# Nanobody mutations against a Vibrio acyltransferase

Target, an acyltransferase from Vibrio: MKNVSFGSEPHLIEIRDEVTISFNVSFITHDGATWVFRDLYPNVTKFSPILVKKRAFIGANSTILPGVSIGERSIVAAGSVVTRDIPDQEVWGGVPARKIMTFENYLDKLGLEAYE

Starting nanobody, numbered sequentially along the chain: QVQLQESGGGLVQPGGSLTLSCAASGYTDSILSMGWFRQAPGKENEGVAAILIPFDVTTYADSVKGRFTISRDNAKDTVYLRMNSLKPEDTAIYYCASSEELTWRRRGFDYWGQGTQVTVSS

The two are predicted to dock like this:
Amino acid sequence: MKNVSFGSEPHLIEIRDEVTISFNVSFITHDGATWVFRDLYPNVTKFSPILVKKRAFIGANSTILPGVSIGERSIVAAGSVVTRDIPDQEVWGGVPARKIMTFENYLDKLGLEAYE
Amino acid sequence: QVQLQESGGGLVQPGGSLTLSCAASGYTDSILSMGWFRQAPGKENEGVAAILIPFDVTTYADSVKGRFTISRDNAKDTVYLRMNSLKPEDTAIYYCASSEELTWRRRGFDYWGQGTQVTVSS
Repeated sequence: MKNVSFGSEPHLIEIRDEVTISFNVSFITHDGATWVFRDLYPNVTKFSPILVKKRAFIGANSTILPGVSIGERSIVAAGSVVTRDIPDQEVWGGVPARKIMTFENYLDKLGLEAYE
Repeated sequence: QVQLQESGGGLVQPGGSLTLSCAASGYTDSILSMGWFRQAPGKENEGVAAILIPFDVTTYADSVKGRFTISRDNAKDTVYLRMNSLKPEDTAIYYCASSEELTWRRRGFDYWGQGTQVTVSS
């Protein structure tokens, strides 16, 4: 999708089959805040891989932090900051992202409606 | 930004079959859902079938379950509605619609085709 940032370590990001990524999504593979400690701990910057599993959906304007895995058929709601692993078949959202519901419940709530 | 073109409508006898096609063009990378809606004379527009494209998950109105199948061709941005065991009450103008949201709700469909007539009559 448009305007997806893989940052400076794109080799640490694995995106599996049939993943959909909306626009303005950022993947962050290291914590820049450790820069303030470099005088004391020269190798303190941490790099952690990101894994996005099959058929996950990442909503627009979301940020995925280092070390996170996003489960199969899971949804990251638009505008989320994902700080923890998301299990398979769950909908997460917010800053920081938290579980909202299961994928099955999401489908149940949508419905197919004749009138609006 | 997205254009939808339906085809495949026509006159068919009760019990017959028909397949509708909907070709999407323009900015199709943004499409997350596609669906079929219909409107019979004197009736409200109603949902028939829809698909959430990222998940390949489908839904159907109760009145068409087991008779209609929605499918898509990933390579051509085309969805199909295969209609079997057609009944007179299936007579309607069928509209293709698309959405840039993960939704089956009618109000979430932003782009609509011109419609194609399906008539089921002896």

All structures and binding outcomes described here are computational predictions, and none has been measured.

## L102Y

The CDR3 mutation L102Y made predicted binding much weaker than that of the starting design. Leu102 had rested against the target's Phe57, with its backbone hydrogen-bonded to Tyr106. The mutant could not be placed reliably on the target, perhaps because tyrosine's rigid ring and hydroxyl fitted the site poorly.

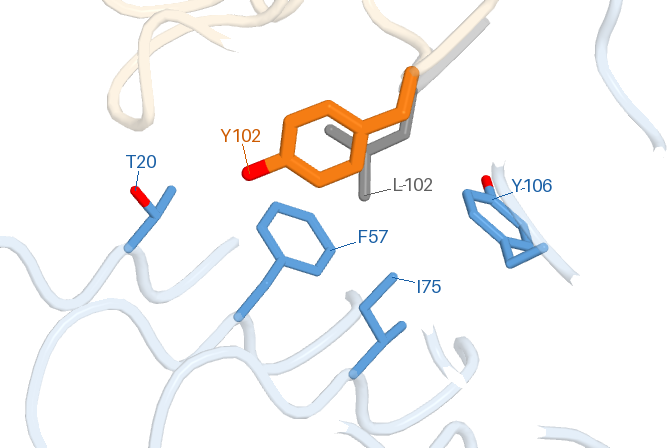
L102Y overlaid on the earlier pose, with the old side chain in gray, the new in orange, and target residues Thr20, Phe57, Ile75 and Tyr106 in blue. In every panel, a dashed line is a polar contact in that particular model; the text counts only contacts that most of the models share.

## L52I and F55I

Together, L52I and F55I in CDR2 were predicted to be strongly deleterious. Leu52 had only grazed the target's Leu107 and Leu110, whereas Phe55 lay against Phe57, Arg73, Ile75 and Phe103 and made a backbone hydrogen bond to Arg73. No dependable binding mode emerged. Isoleucine branches close to the backbone and may have suited either position badly.

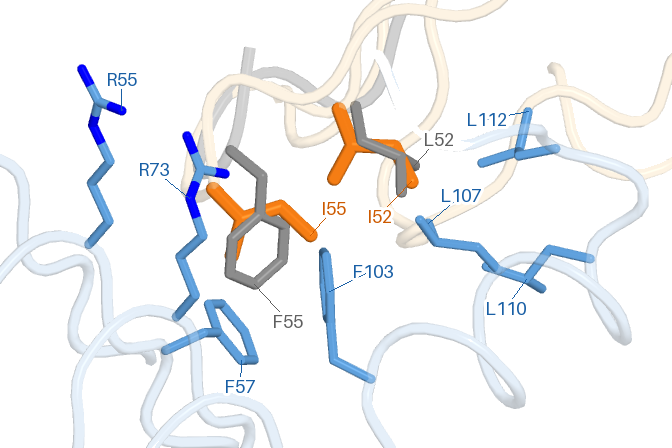
L52I and F55I near target residues Phe57, Arg73, Phe103, Leu107 and Leu110.

## F55L and V57T

Predicted binding fell sharply with F55L and V57T. The first mutation removed the aromatic ring beside the target's Phe57 and Phe103. The second put a hydroxyl where the binder's Val57 had met Phe103 and Leu107. Either could have eroded this hydrophobic contact, but the mutant's placement was too uncertain to tell.

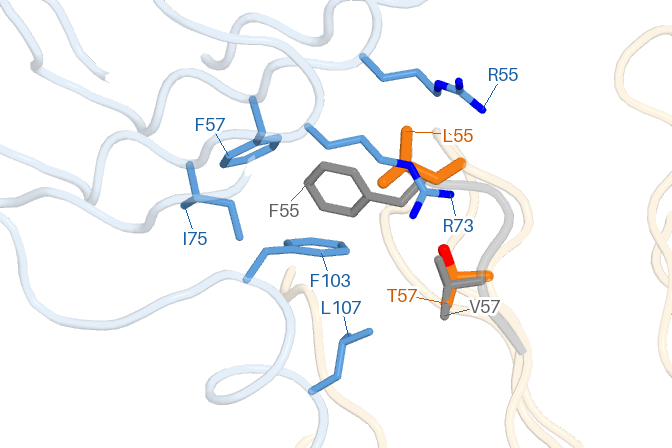
F55L and V57T on the earlier pose, with target residues Phe57, Ile75, Phe103 and Leu107.

## P54R and F55N

Combining P54R with F55N was predicted to weaken binding greatly. Pro54 had sat against the target's Thr20 and Phe57, next to the binder's Phe55. Arginine and asparagine are costly to bury without polar partners, and losing proline also frees the backbone. Both effects might explain why no convincing complex was modelled.

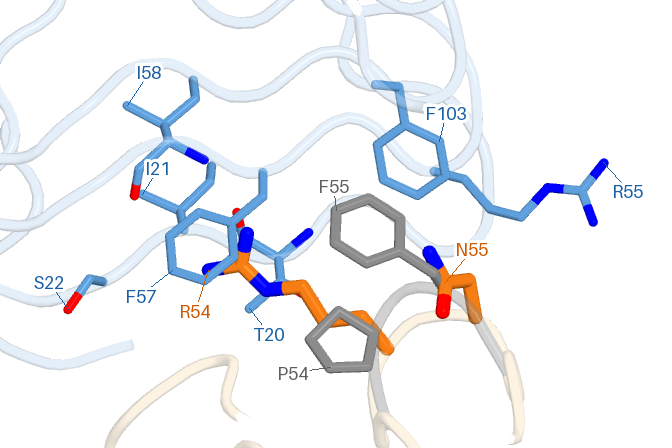
P54R and F55N superimposed on the earlier pose, near target residues Thr20, Arg55, Phe57 and Phe103.

## P54L and L102P

The mutant carrying P54L and L102P had much weaker predicted binding. Both original residues had touched the target's Phe57, and the new orientation was unresolved. The replacements were nonpolar, but removing proline from CDR2 and adding it to CDR3 could have reshaped either loop.

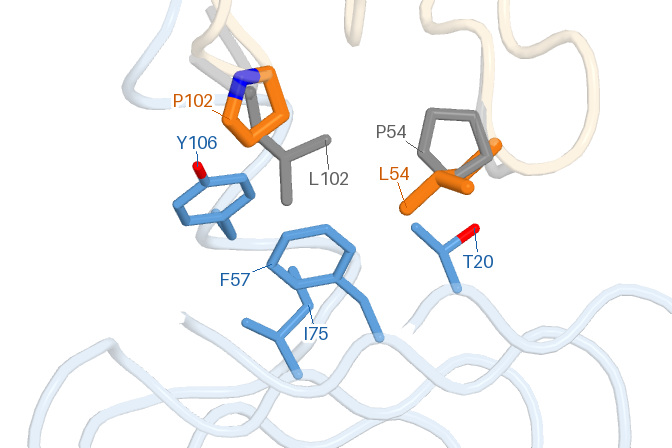
P54L and L102P on the earlier pose, beside target residues Thr20, Phe57 and Tyr106.

## Y27M and L32E

In CDR1, Y27M with L32E severely reduced predicted binding. Tyr27 had made no consistent contact, while Leu32 leaned on the target's Phe57. A carboxylate is a poor partner for an aromatic face, which may explain the lack of a credible pose, although an effect of Met27 on the loop could not be excluded.

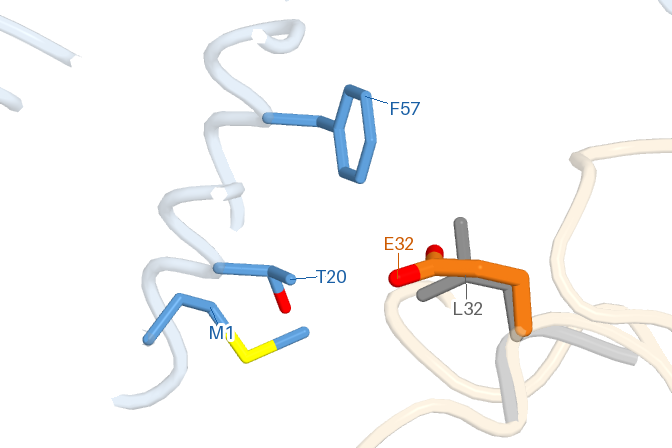
L32E laid onto the earlier pose, with target residues Met1, Thr20 and Phe57.

## F55L and L102F

Pairing F55L with L102F was predicted to be highly deleterious. Both binder positions had bordered the target's Phe57, and the mutations effectively exchanged their side chains. The mutant found no reliable fit, suggesting that the location of each shape mattered more than overall hydrophobicity.

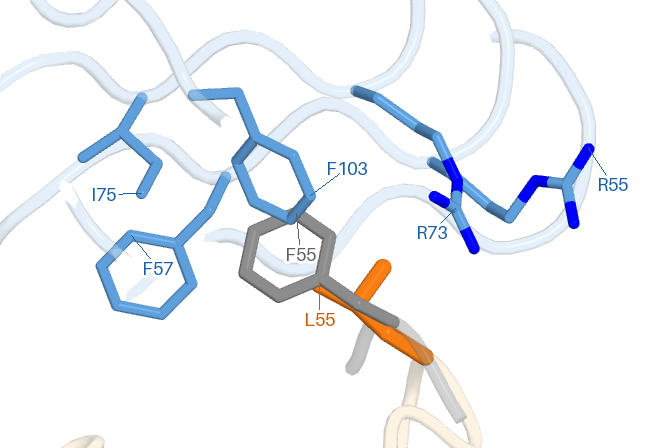
F55L on the earlier pose, among target residues Arg55, Phe57, Arg73, Ile75 and Phe103.

## R106L

Predicted binding was essentially unchanged by R106L in CDR3. Arg106 had brushed the target's Ala114 and Glu116, and leucine settled against Tyr115 instead. Trading a charge for a nonpolar contact at the target's C-terminal tail brought no evident net gain, so the starting design remained the current lead.

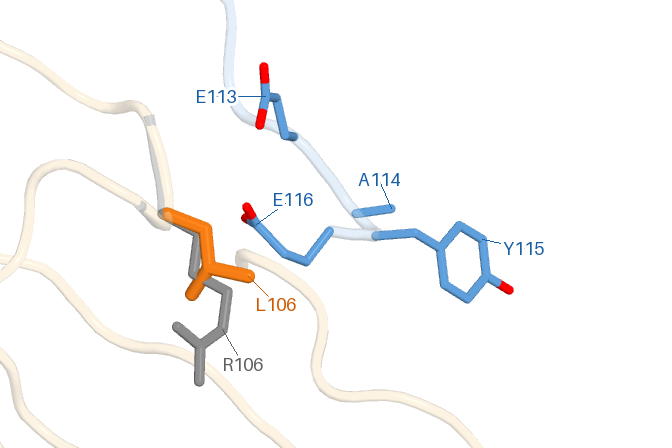
R106L beside target residues Glu113, Ala114, Tyr115 and Glu116.

## W104F

The CDR3 mutation W104F was predicted to be about neutral. Trp104 had covered Leu107, Leu110 and Gly111 on a target helix, and the smaller phenylalanine retained only Leu110. The binder's Asp56 gained a salt bridge with the target's Arg55, while Leu102 lost its backbone hydrogen bond to Tyr106. These changes may have offset one another, and the mutation was not kept.

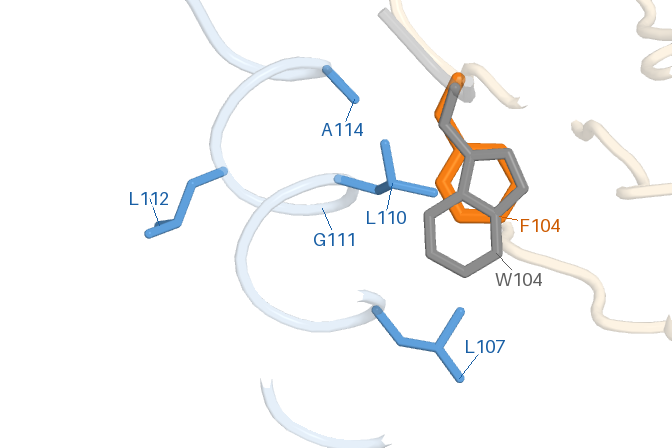
W104F with target residues Leu107, Leu110, Gly111 and Ala114.

## F55W

F55W was predicted to strengthen binding. Tryptophan preserved the packing against the target's Phe57, Ile75 and Phe103 and added a hydrogen bond to the backbone of the target's Arg55. The binder shifted, giving up the contacts of position 55 with Arg73 and the bond from Leu102 to Tyr106.

An indole offers both a broad nonpolar face and an NH donor, which probably suited a hydrophobic patch edged by accessible backbone. This mutant became the current lead.

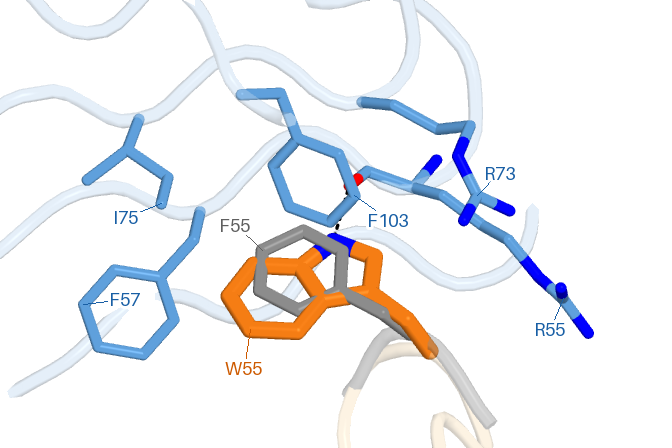
F55W among target residues Arg55, Phe57, Arg73, Ile75 and Phe103.

## L52F

Introducing L52F into the current lead made predicted binding far weaker. Phenylalanine contacted the target's Leu110, as Leu52 now did, but the binder's Trp104 lost its hold on Leu110 and Gly111. The larger ring may have crowded CDR3 away from the helix. A new backbone hydrogen bond from the binder's Tyr60 to the target's Tyr115 did not compensate.

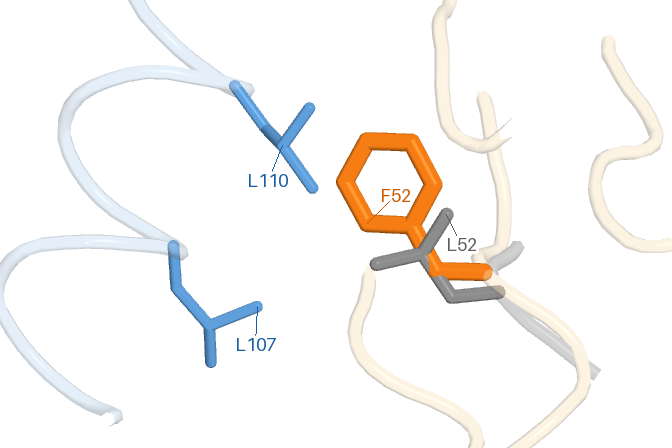
L52F next to target residues Leu107 and Leu110.

## L102G

L102G caused a large reduction in predicted binding, and the mutant could not be positioned with confidence. Glycine removed the side chain that had met the target's Phe57 and probably loosened CDR3. Taken with L102Y, this suggested a site that needed filling by a side chain of about leucine's size and shape.

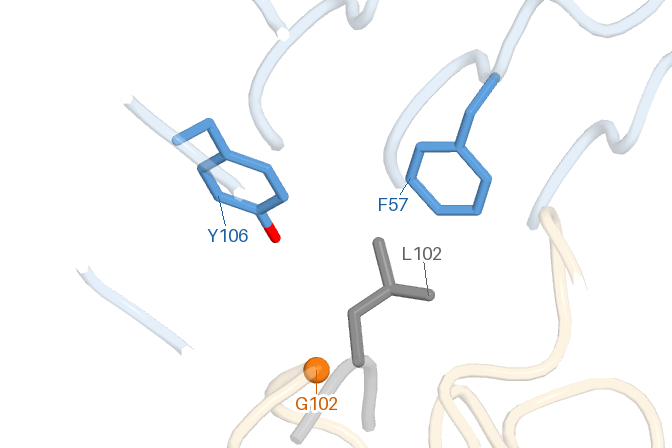
L102G near target residues Phe57 and Tyr106.

## S30D and L52M

With S30D and L52M, predicted binding was again much weaker. Ser30 had been at the fringe of the target's Phe23, and Leu52 had pressed against Leu110. The resulting model was too uncertain to show whether the new charge in CDR1 or the flexible, unbranched methionine in CDR2 was responsible.

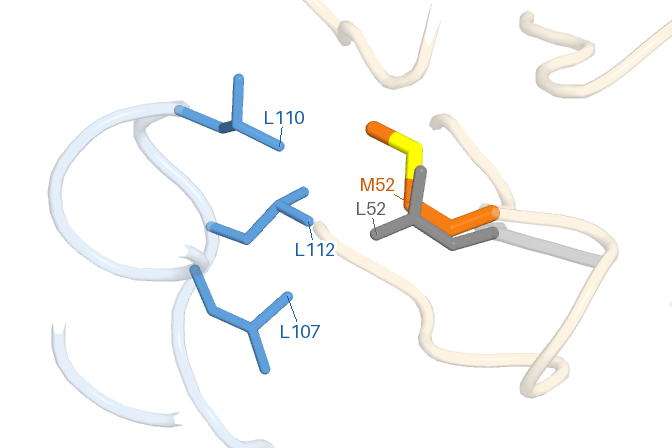
L52M with target residues Leu107, Leu110 and Leu112.

## L32N and W55F

L32N combined with the reversion W55F was predicted to weaken binding substantially. Asn32 only skimmed the target's Thr20 and Phe57, whereas leucine had packed against Phe57. Phe55 lost the indole hydrogen bond but bonded through its backbone to the target's Arg55 and Arg73.

The pose shifted and recovered starting contacts from Leu102 to Tyr106, Trp104 to Leu107 and Arg105 to the Lys109 backbone, so added contacts were no guarantee of improvement. The reversion undid an earlier gain, and the polar Asn32 may have deepened the loss.

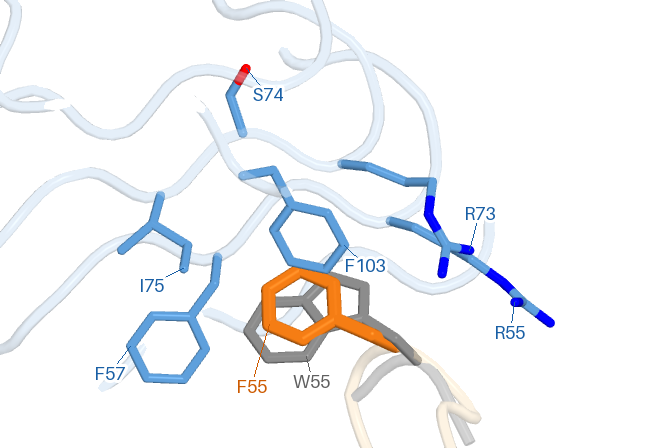
W55F among target residues Arg55, Phe57, Arg73, Ile75 and Phe103.

## W55M and R105Y

Predicted binding dropped steeply for W55M with R105Y. Methionine lacked the ring and NH donor that Trp55 had presented to the target's Phe57, Ile75, Phe103 and Arg55 backbone. Tyrosine removed the positive charge of Arg105, which had lain against the target's Glu113. With no trustworthy pose, the two effects could not be separated.

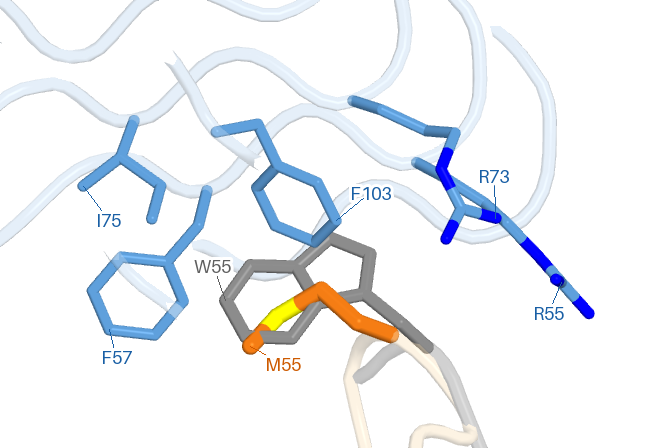
W55M overlaid on the earlier pose, with target residues Arg55, Phe57, Ile75 and Phe103.

## P54G and L102F

The pair P54G and L102F was predicted to be very deleterious. Pro54 had contacted the target's Thr20 and Phe57, and Leu102 had also met Phe57. The mutant's binding mode was undefined, plausibly because glycine made CDR2 more flexible, because a ring fitted position 102 poorly, or both.

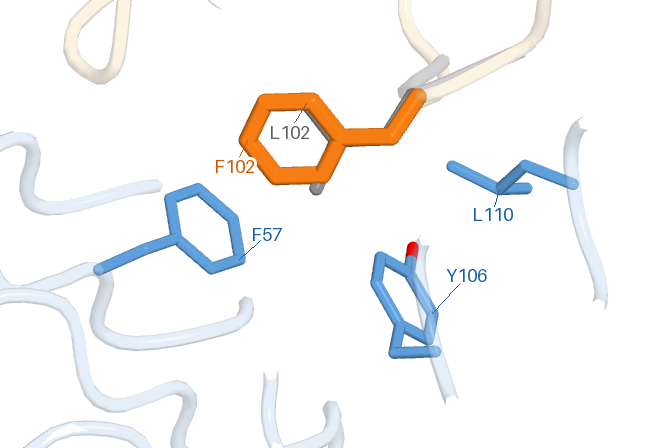
L102F beside target residues Phe57, Tyr106 and Leu110.

## L52R and W104F

L52R and W104F together gave much weaker predicted binding and no reliable complex. Leu52 and Trp104 had shared the target's Leu110, with Trp104 also reaching Gly111. Because W104F had been tolerated in the starting design, the long, charged arginine beside Leu110 was the likelier cause, though it was not tested alone.

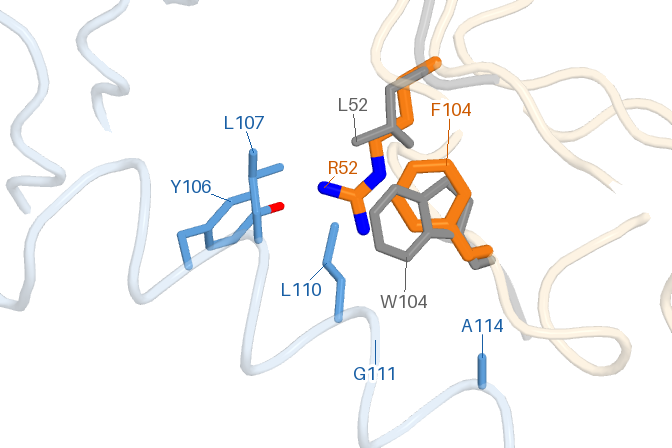
L52R and W104F on the earlier pose, near target residues Leu107, Leu110 and Gly111.

## S30A and L32I

Predicted binding was reduced by S30A and L32I, though less severely than in the preceding mutant. Ala30 remained marginal to the target's Phe23, and Ile32 kept the contact with Phe57. Elsewhere, the binder's Leu52 lost its packing against Leu110. A subtle change in seating was possible, but the local contacts did not explain the decline.

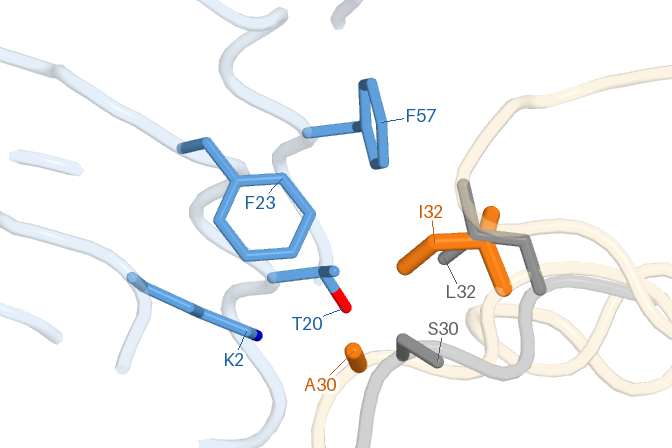
S30A and L32I with target residues Lys2, Thr20, Phe23 and Phe57.

## D29S and W104F

D29S with W104F improved predicted binding. Ser29, like the aspartate before it, made only glancing contact with the target's Lys2. Phe104 retained Leu110, exchanged Gly111 for Ala114 and formed a backbone-to-backbone hydrogen bond with Tyr115. That target tyrosine also gained packing from the binder's Phe37 and hydrogen bonds from the backbones of Ala49 and Thr59, while Pro54 lost contact with Phe57.

The smaller ring may have let the target's tail settle against the nanobody framework. However, W104F alone had been neutral in the starting design, so the gain could have depended on Ser29 or Trp55. Both mutations were kept in the new current lead.

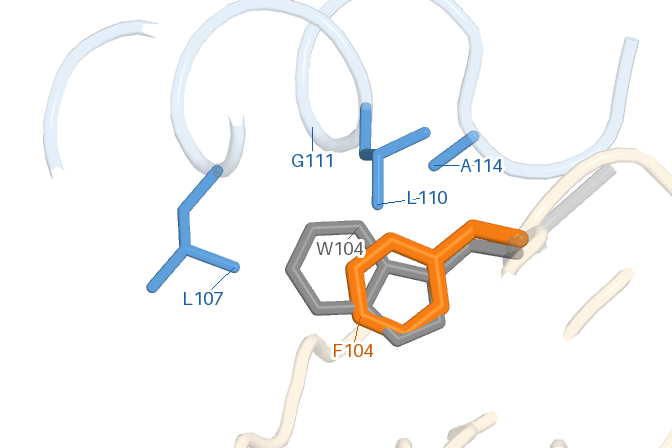
W104F with target residues Leu107, Leu110, Gly111 and Ala114.

## The resulting design

The best design overall carried D29S, F55W and W104F. Its predicted binding was much stronger than that of the starting nanobody, and its interface was modelled with moderate confidence.

Final sequence: QVQLQESGGGLVQPGGSLTLSCAASGYTSSILSMGWFRQAPGKENEGVAAILIPWDVTTYADSVKGRFTISRDNAKDTVYLRMNSLKPEDTAIYYCASSEELTFRRRGFDYWGQGTQVTVSS

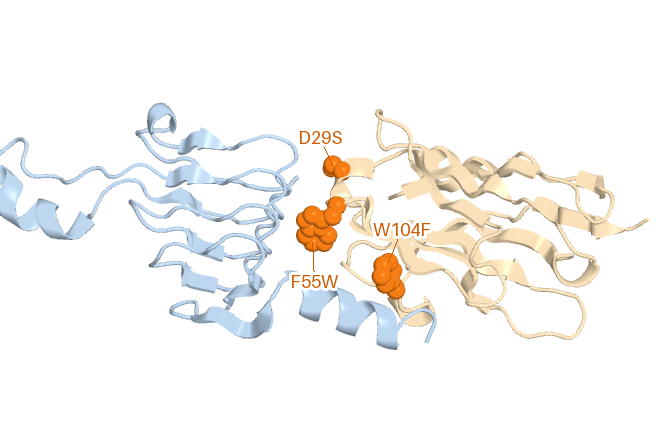
The final complex, with the target in pale blue, the binder in pale orange and the side chains that differ from the start as orange spheres.

## What the target wants from a binder

The predictions favored close nonpolar packing around the target's Phe57, Ile75 and Phe103. Tryptophan served best at binder position 55, where it also hydrogen-bonded to the target's Arg55 backbone. Leu32 and Leu102 flanked Phe57, and Pro54 met Thr20. Along the target helix, the binder's Val57 covered Leu107, while Leu52 and an aromatic residue at 104 shared Leu110.

The best model also engaged the target's tail. Tyr115 was held by the binder's Phe37, Phe104 and Arg106 and by backbone groups of residues 48 to 50 and 59. Arg105 formed salt bridges with Glu113 and Glu116, suggesting a preference for positive charge there, whereas position 106 had tolerated leucine in the starting design.

Single mutations argued against tyrosine or glycine at binder position 102 and phenylalanine at 52. Paired mutations, with less certain attribution, argued against nonaromatic residues at 55, polar or charged residues at 32, 52 and 57, and replacing Pro54. Even conservative swaps among the leucines appeared only in mutants with weaker predicted binding, so the predictions favored preserving side-chain shape as well as hydrophobicity.